# Mutations in a minibinder designed against a bacterial Rrf2 family transcriptional regulator

The target is a bacterial Rrf2 family transcriptional regulator.

Target sequence: MFNQTCEYAVRAAIAIARHEAGQYVLARELSRELDLPHQYLAKILQQLAKARILESSRGRLGGFRLARGAAKTRLLDIVAPFEDLRRTDQCVMGQKVCSDATACPMHDFWAAVRKRYHDELEGKTLADFVNFENSRRPA

Starting minibinder sequence: SFEFALLMTQVDIVLKMQDYYEEAKKSSKKGREKLLKELMKFIKNRFKDLAKENKNMSKEEKKEAEEMEKRLEKYAKQIDKMLN

Co-folded model of the target and the binder:
Amino acid sequence: MFNQTCEYAVRAAIAIARHEAGQYVLARELSRELDLPHQYLAKILQQLAKARILESSRGRLGGFRLARGAAKTRLLDIVAPFEDLRRTDQCVMGQKVCSDATACPMHDFWAAVRKRYHDELEGKTLADFVNFENSRRPA
Amino acid sequence: SFEFALLMTQVDIVLKMQDYYEEAKKSSKKGREKLLKELMKFIKNRFKDLAKENKNMSKEEKKEAEEMEKRLEKYAKQIDKMLN
Repeated sequence: MFNQTCEYAVRAAIAIARHEAGQYVLARELSRELDLPHQYLAKILQQLAKARILESSRGRLGGFRLARGAAKTRLLDIVAPFEDLRRTDQCVMGQKVCSDATACPMHDFWAAVRKRYHDELEGKTLADFVNFENSRRPA
Repeated sequence: SFEFALLMTQVDIVLKMQDYYEEAKKSSKKGREKLLKELMKFIKNRFKDLAKENKNMSKEEKKEAEEMEKRLEKYAKQIDKMLN
């Protein structure tokens, strides 16, 4: 549930990034594109706007757009409003540092997963996901 | 993408294991058994959600997800053993 919200936030941001730069996209349109409940998605989009990752506009012509370009919006920027990243720095036993001598059975596994997660968040932008999926040339 | 969705699934389950451990170490043996059942159910449901949200998974991606689910379930049982 916790990271599922982050996943939906990333999918919503990518969907917005696929639209024209500067275009406001309605929450209802995104709800249809993503097949997500409108109220749930609207909540996610409002939180991203509060964090200044998105800009919102008011009224029936309102919507959401990226506050910065897709190339300047990291996955970390999208996830941070929804996730307590301090917990991903902790071992399963809740310690900030887990020694090899007292490590739980999944110490090496979690270390690898944590590293991949943090690397992905810091190293990827929305442009990386838009460009990959738009390998076909636009008309 | 599947790779990112699977990665998020792994993170979510490990964070749930953190919650499980904190509660289980304060609990009776009977309480820990209930908490482990809940954790195992969470793992299975989380992988069901992964499949629902990634309907176009290849055969290789489905196999990878199944192997990861089994691996995480094994870890949950191992952590339970550590609690005695």

All structures, and all gains, losses and neutral effects described here, are computed estimates rather than measurements.

## Step 1: p.Gln18His + p.Phe42Tyr

Binder Gln18, in helix 1, hydrogen-bonds to the backbone of target Arg87, Gln90 and Cys91 and to the Arg87 side chain, and rests against Val92. Binder Phe42, in helix 2, only grazes target Met1. The pair is predicted to be harmless, and the parent sequence stays as it is. His18 touches target Val92 and bonds to its backbone, which may partly offset the lost network, while Tyr42 remains peripheral.

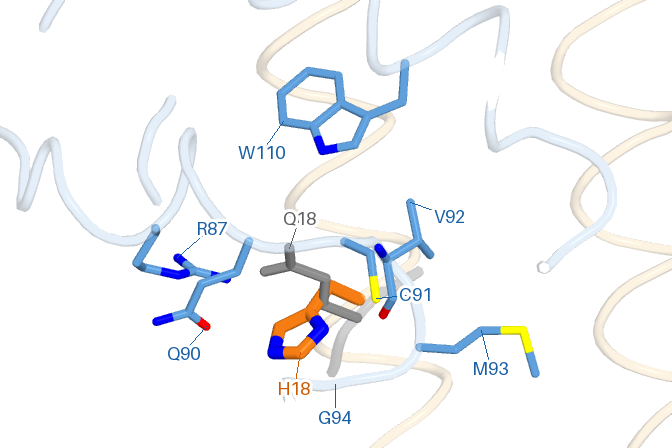
Close-up of p.Gln18His, with the old side chain in gray, the new one in orange and target residues, including Arg87, Gln90, Cys91 and Val92, in blue. Dashes in these pictures mark polar contacts in a single prediction; the text follows the consensus of the predictions, so the two can differ.

## Step 2: p.Glu53Asn

Binder Glu53, in helix 2, lies close to the like charge of target Glu7. The modelled interface improves, and the mutant becomes the parent sequence. Asn53 lies against target Arg11 and hydrogen-bonds to it, while binder Met8 and Arg46 gain contacts with target Glu7 and Gln4, respectively. The neutral amide probably relieves repulsion while remaining able to form polar bonds.

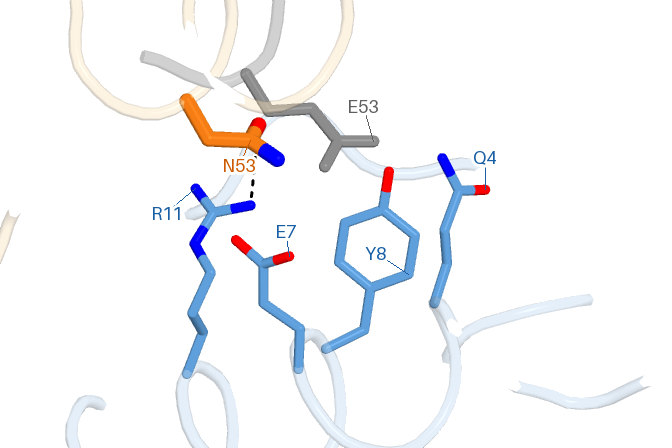
Close-up of p.Glu53Asn with target Gln4, Glu7, Tyr8 and Arg11.

## Step 3: p.Val14Leu + p.Ile79Leu

Binder Val14, in helix 1, sits against target Trp110, and binder Ile79, in helix 3, lightly brushes target Val92, Pro105 and Met106. The double mutant scores below the parent sequence and is dropped. Leu14 reaches target Phe109, Trp110 and Val113, and Leu79 meets target Val92. However, binder Gln10 loses target Phe109 and binder Val11 loses target Trp110. The larger residue at position 14 may displace its neighbours, although this step cannot separate the two mutations.

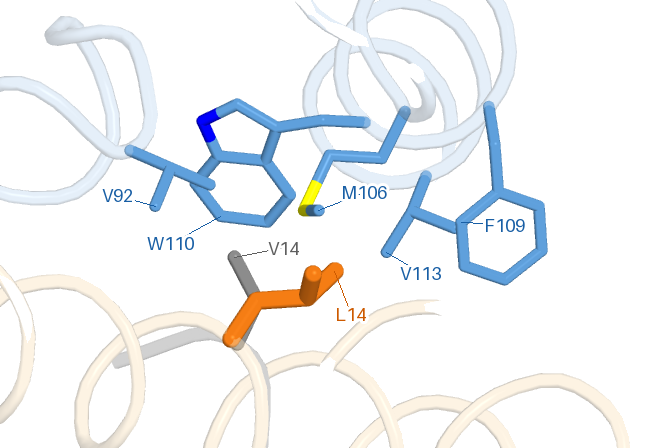
Close-up of p.Val14Leu with target Phe109, Trp110 and Val113.

## Step 4: p.Phe42Met

In the current parent sequence, binder Phe42 touches target Asn3. The methionine variant ranks about the same and is not kept. Met42 has no persistent contact with the target, while binder Phe4 gains one with target Tyr117. Together with step 1, this suggests that position 42 contributes little to the interface.

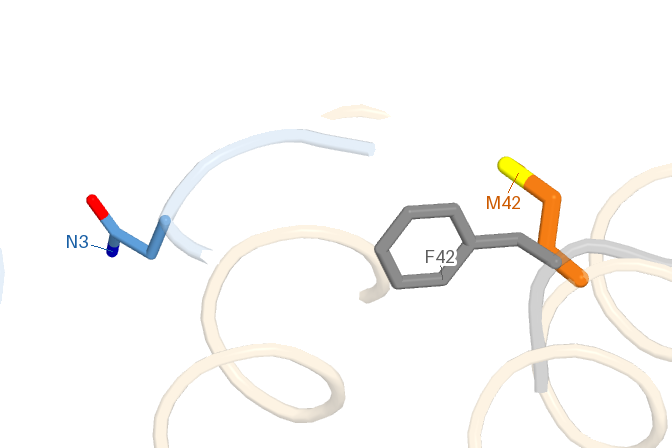
Close-up of p.Phe42Met with target Asn3.

## Step 5: p.Arg46Phe

From helix 2, binder Arg46 leans on target Gln4 and forms a salt bridge with target Glu7. The mutant is expected to be a weaker binder and is set aside. Phe46 makes no lasting contact with the target. An aromatic ring cannot pair with a carboxylate, so loss of the salt bridge is a likely cause.

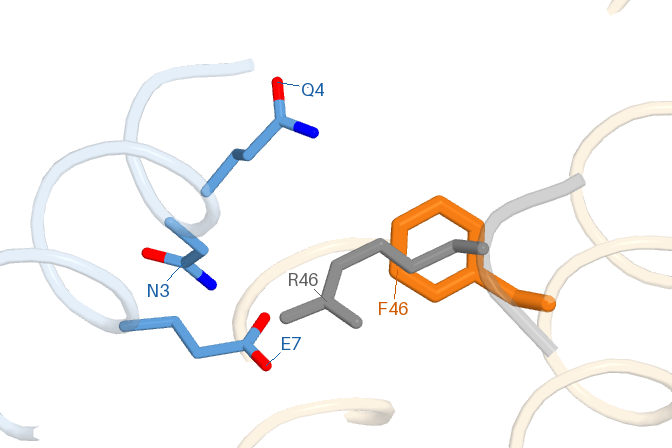
Close-up of p.Arg46Phe with target Asn3, Gln4 and Glu7.

## Step 6: p.Met82Arg

Binder Met82, near the end of helix 3, contacts target Met93 and Pro105. Arginine here is predicted to be harmless, but it is not carried forward. Arg82 still meets target Met93 and exchanges the Pro105 contact for a hydrogen bond to the backbone of target Ala103. Its long aliphatic stem probably stands in for much of the methionine.

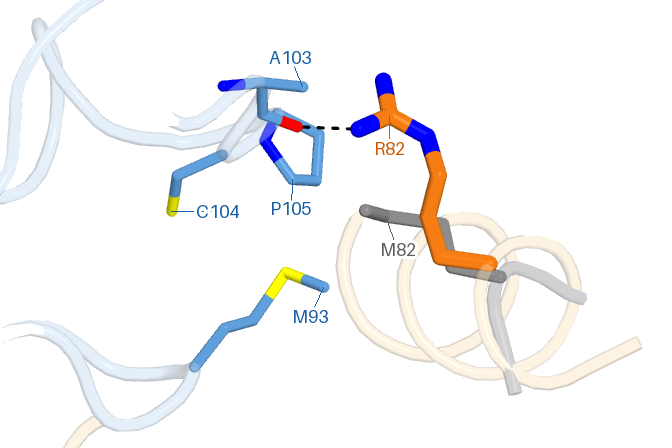
Close-up of p.Met82Arg with target Met93, Ala103, Cys104 and Pro105.

## Step 7: p.Tyr75Met

The ring of binder Tyr75, in helix 3, spans target Pro105, Met106 and Phe109. With methionine the modelled interface deteriorates, so tyrosine stays. Met75 retains target Met106 and Phe109 but loses Pro105. Binder Val14 gains target Phe109, whereas binder Arg46 and Asn53 draw away from target Gln4 and Arg11. A narrow, flexible chain probably covers this hydrophobic patch less well than a flat ring.

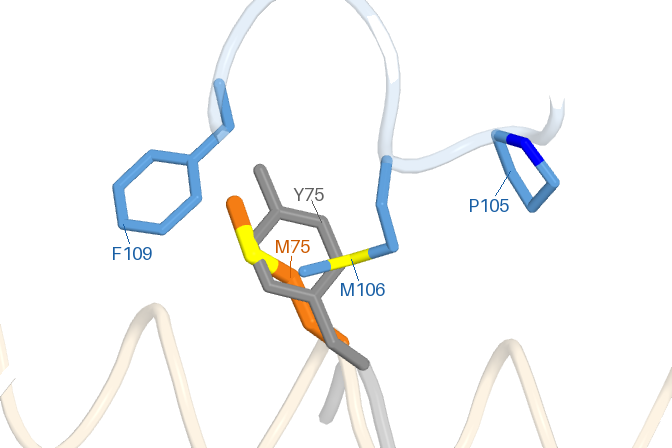
Close-up of p.Tyr75Met with target Pro105, Met106 and Phe109.

## Step 8: p.Leu72Ile

Binder Leu72 is one of several helix 3 residues around target Phe109. The mutant scores level with the parent sequence, which is retained. Ile72 keeps the same partner, and binder Ile79 settles against target Pro105. Either isomer appears to supply the nonpolar surface this site needs.

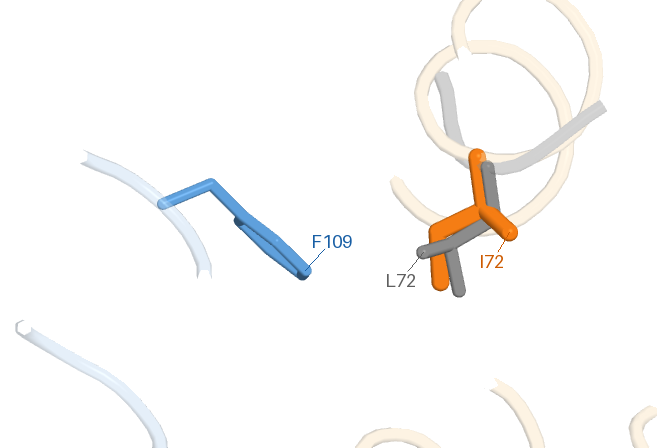
Close-up of p.Leu72Ile with target Phe109.

## Step 9: p.Asp12Tyr

Binder Asp12, in helix 1, touches Asn3 near the target's N terminus. The modelled interface is essentially unchanged by the mutation, and it is not adopted. Tyr12 contacts target Phe2 and Asn3 and hydrogen-bonds to the backbone of target Glu7. Binder Phe4 and Leu15 also gain target Tyr117 and Phe2, respectively. The contacts do not explain why these additions bring no benefit.

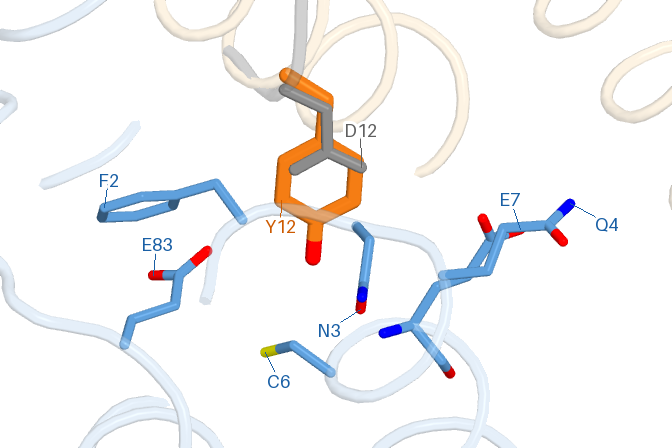
Close-up of p.Asp12Tyr with target Phe2, Asn3, Glu7 and Glu83.

## Step 10: p.Tyr21Asn

Binder Tyr21, in helix 1, lies against Met93 in a target loop. The asparagine variant is expected to bind about as well, and the parent sequence is kept. Asn21 still touches target Met93 and bonds to its backbone. Binder Lys25 also bonds to that backbone, and binder Ile79 contacts the same methionine. These interactions may compensate for the missing ring.

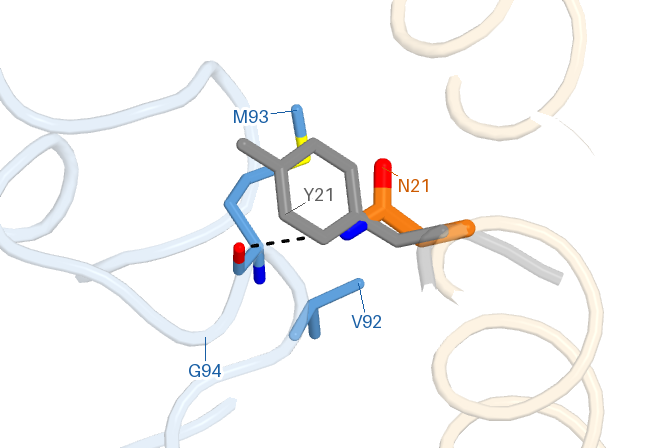
Close-up of p.Tyr21Asn with target Val92, Met93 and Gly94.

## Step 11: p.Leu15Trp + p.Asp19Glu

In helix 1, binder Leu15 contacts target Arg87 and Thr88 and bonds to Arg87 through its own backbone. One turn along, binder Asp19 forms a salt bridge with the same arginine. The combination ranks worse and is discarded. Trp15 lies against target Asn3 and Arg86 instead, Glu19 finds no stable partner, and binder Gln18 loses its bonds to target Arg87. Disruption of the network around that arginine is the likely cause, but either mutation could be responsible.

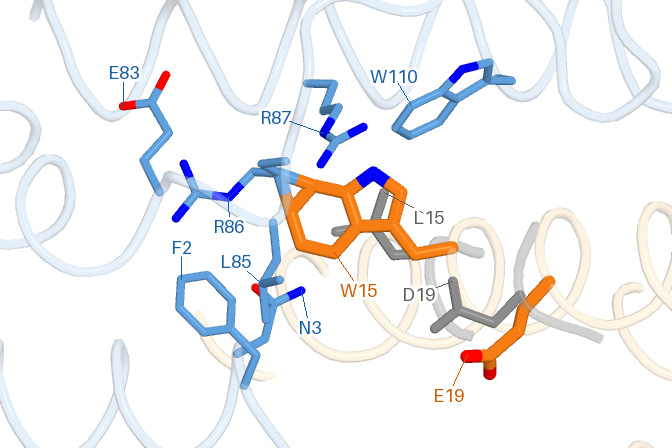
Close-up of p.Leu15Trp + p.Asp19Glu with target Asn3, Arg86, Arg87 and Trp110.

## Step 12: p.Ile79Leu

This mutation from step 3 now appears alone, replacing a binder isoleucine that only skims target Val92, Pro105 and Met106. It is predicted to be harmless and is not carried forward. Leu79 again rests against target Val92. The loss in step 3 therefore probably comes from p.Val14Leu, alone or through the pairing.

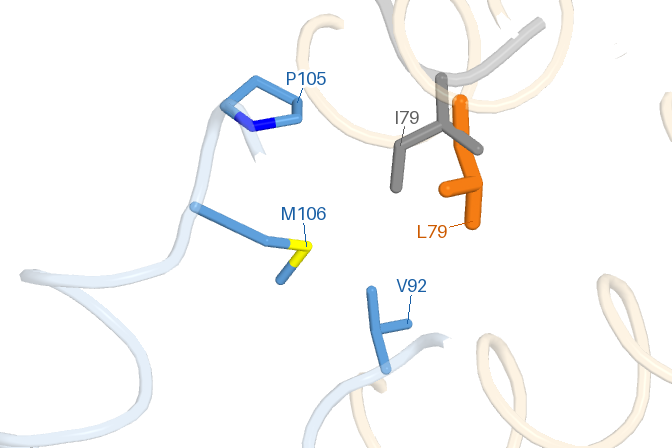
Close-up of p.Ile79Leu with target Val92, Pro105 and Met106.

## Step 13: p.Arg46Pro + p.Gln78His

Binder Arg46 contacts target Gln4 and pairs with target Glu7, while binder Gln78, in helix 3, touches target Pro105. This variant scores far below the parent sequence and is rejected. His78 keeps its partner, but Pro46 merely grazes target Met1. Binder Met8 loses target Cys6 and Glu7, and binder Met17 loses target Met106. Proline removes the salt bridge and may distort helix 2, making it the likelier cause, although the histidine is not tested alone.

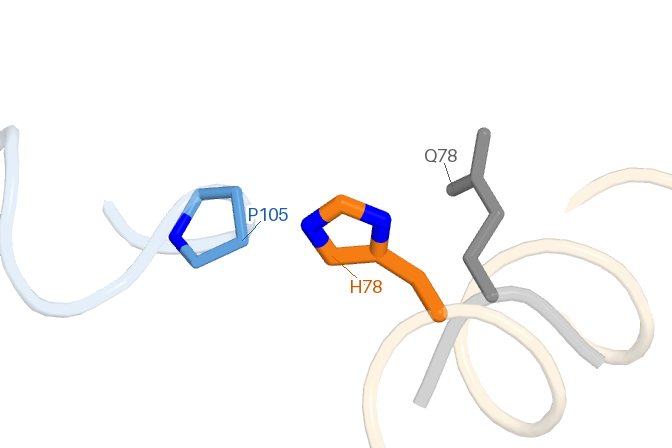
Close-up of p.Gln78His with target Pro105.

## Step 14: p.Phe4Asp

Near the start of helix 1, binder Phe4 lies against target Leu75 and Glu120. The mutant is expected to be a much weaker binder, and the parent sequence stands. Asp4 brings a negative charge close to target Glu120 and no longer touches Leu75. Binder Leu7 also loses target Tyr117, and binder Met8 loses target Cys6 and Glu7. Repulsion and the loss of a hydrophobic anchor probably loosen this end of the helix.

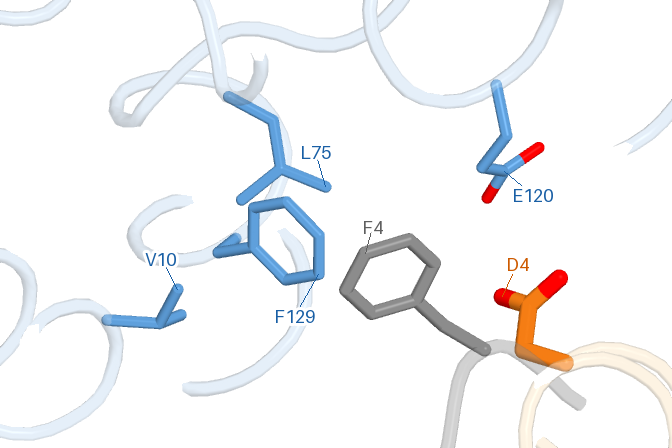
Close-up of p.Phe4Asp with target Val10, Leu75, Glu120 and Phe129.

## Step 15: p.Glu22Phe + p.Tyr75Val

Binder Glu22, in helix 1, is only marginally in contact with target Met93, whereas binder Tyr75 covers target Pro105, Met106 and Phe109. The modelled interface deteriorates sharply, and neither mutation is kept. Phe22 meets target Met93, but Val75 has no consistent partner. Binder Leu15 loses target Thr88, and binder Gln18 loses its bonds to the backbone of target Arg87 and Gln90. Valine is probably too short for the patch, in keeping with step 7, though Phe22 may contribute to the decline.

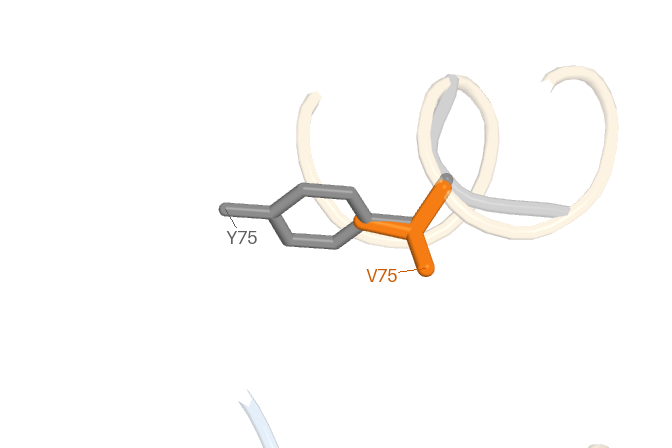
Close-up of p.Tyr75Val, with the old binder overlaid on the new pose and no target residue near enough to be drawn.

## Step 16: p.Leu15Phe + p.Arg71Leu

Binder Leu15 adjoins target Arg87 and Thr88, with a backbone bond to the arginine, and binder Arg71, in helix 3, lies against target Phe109. The pair is predicted to be helpful and enters the parent sequence. Phe15 preserves the leucine's interactions and extends to target Glu83 and Trp110, while Leu71 keeps the contact with target Phe109. Binder Phe4 and Leu7 gain target Tyr117 and Glu120, respectively. Phenylalanine may fill its site without the disruption seen in step 11, and leucine may suit an aromatic neighbour, but their separate contributions are unknown.

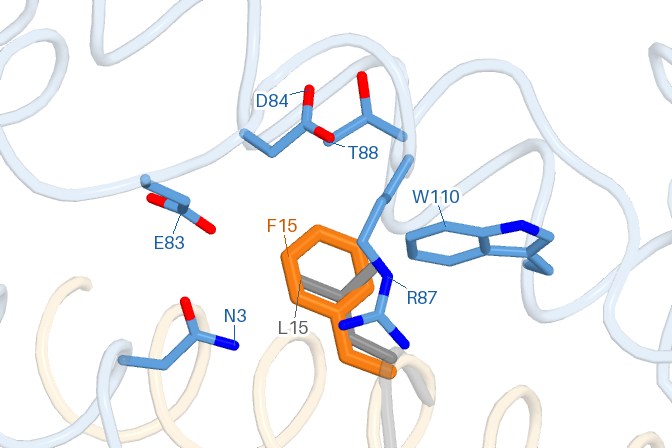
Close-up of p.Leu15Phe with target Glu83, Arg87, Thr88 and Trp110.

## Step 17: p.Phe4Leu

Binder Phe4 now contacts target Val10, Leu75, Tyr117 and Glu120. The leucine variant ranks better and becomes the parent sequence. Leu4 touches only target Leu75 and Phe129, and binder Asn53 now bonds to target Arg11 through its backbone instead of its side chain. A shorter list of partners does not itself explain the gain. Leucine may fit the site more comfortably while keeping the hydrophobic character that aspartate lacks.

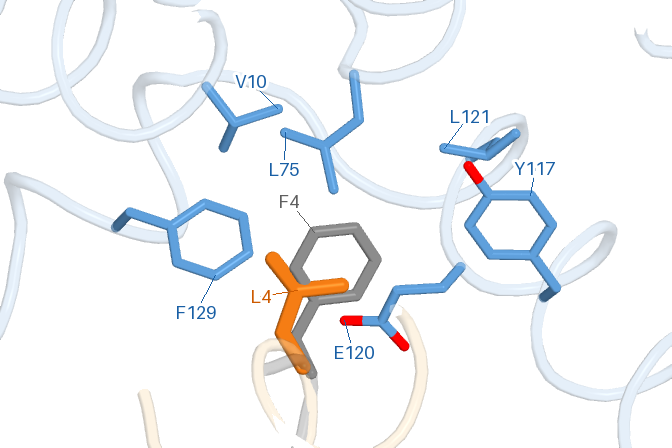
Close-up of p.Phe4Leu with target Val10, Leu75, Tyr117, Glu120 and Phe129.

## Step 18: p.Arg46Gln + p.Asn53Glu

Binder Arg46 touches target Gln4 and forms its salt bridge with Glu7, while binder Asn53 contacts and hydrogen-bonds to target Tyr8 and Arg11. The double mutant ranks far worse and is not retained. Gln46 only brushes target Asn3. Glu53 bonds to target Tyr8 and forms a salt bridge with Arg11, but again sits near the like charge of target Glu7. Binder Phe42 and Asp49 also lose their contacts with target Asn3 and Gln4. Removing a positive charge and adding a negative one beside target Glu7 probably outweighs the new bridge, consistent with steps 2 and 5.

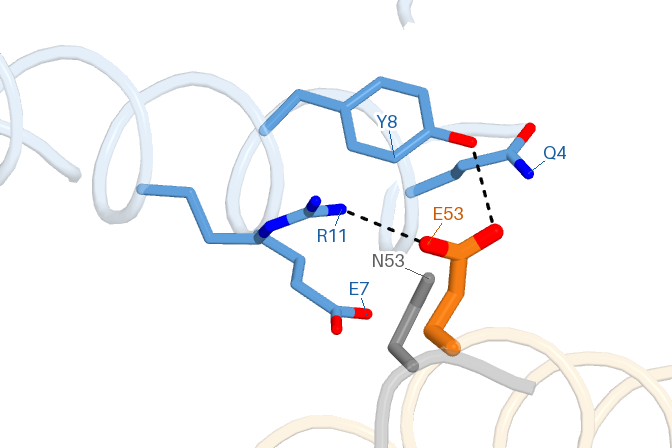
Close-up of p.Asn53Glu with target Gln4, Glu7, Tyr8 and Arg11.

## Step 19: p.Leu7His

Binder Leu7, in helix 1, nestles against target Arg116, Tyr117 and Glu120. Histidine here is predicted to be very harmful, so leucine remains. His7 keeps target Arg116 and Tyr117 but loses Glu120. Further away, binder Phe42 loses target Asn3, and the salt bridge from binder Arg46 to target Glu7 disappears. A rigid, polar ring may fit poorly against this target helix and shift the binder as a whole.

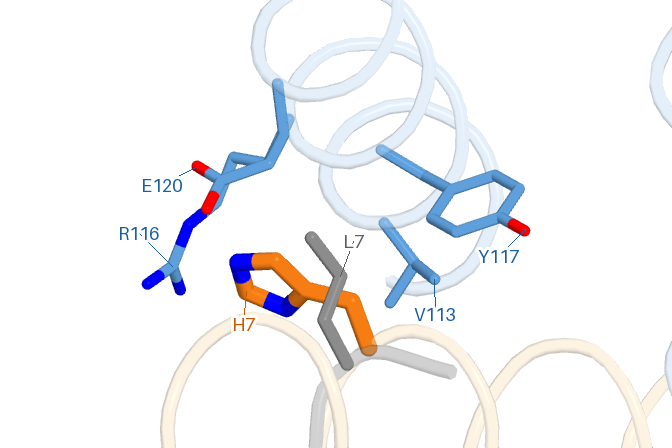
Close-up of p.Leu7His with target Val113, Arg116, Tyr117 and Glu120.

## The resulting design

The best design, reached in step 17, carries p.Phe4Leu + p.Leu15Phe + p.Glu53Asn + p.Arg71Leu. It scores far above the starting design, and its interface is predicted with confidence.

Final sequence: SFELALLMTQVDIVFKMQDYYEEAKKSSKKGREKLLKELMKFIKNRFKDLAKNNKNMSKEEKKEAEEMEKLLEKYAKQIDKMLN

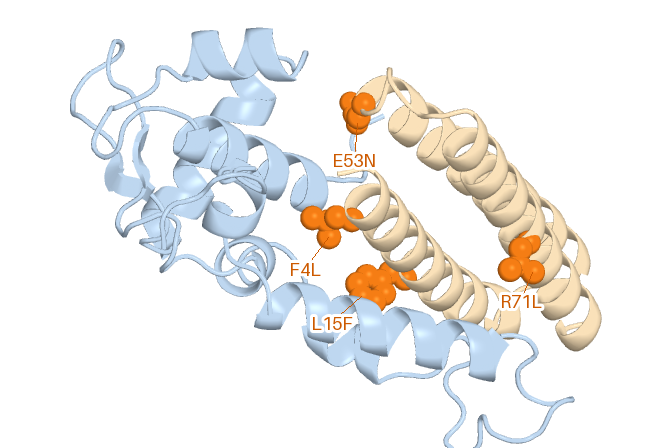
The whole final complex, with the target in pale blue, the binder in pale orange and the side chains that differ from the start as orange spheres.

## What the predictions favor against this target

Along binder helix 1, the predictions favor nonpolar side chains of suitable size. Leucine is preferred at position 4, against target Leu75 and Phe129, and at position 7, against target Arg116, Tyr117 and Glu120. Position 14 appears to need a small residue such as valine beside target Trp110. Phenylalanine at position 15 reaches both that tryptophan and target Arg87, although its benefit is seen only together with binder Leu71. Binder Gln18 and Asp19 supply polar partners for target Arg87.

On helix 3, the predictions favor tyrosine at position 75 across target Pro105, Met106 and Phe109, with aliphatic residues at 71 and 72. On helix 2, charge appears decisive: target Glu7 is best matched by arginine at binder position 46 and a neutral asparagine at 53. Binder positions 12, 18, 21, 42, 72, 79 and 82 tolerate the replacements tried without a clear gain.

The predictions disfavor acidic side chains near target Glu7 or Glu120, histidine at binder position 7, loss of the arginine at 46 or the ring at 75, and changes that break the network around target Arg87. Extra contacts alone are a poor guide, particularly when a larger side chain gains them at its neighbours' expense.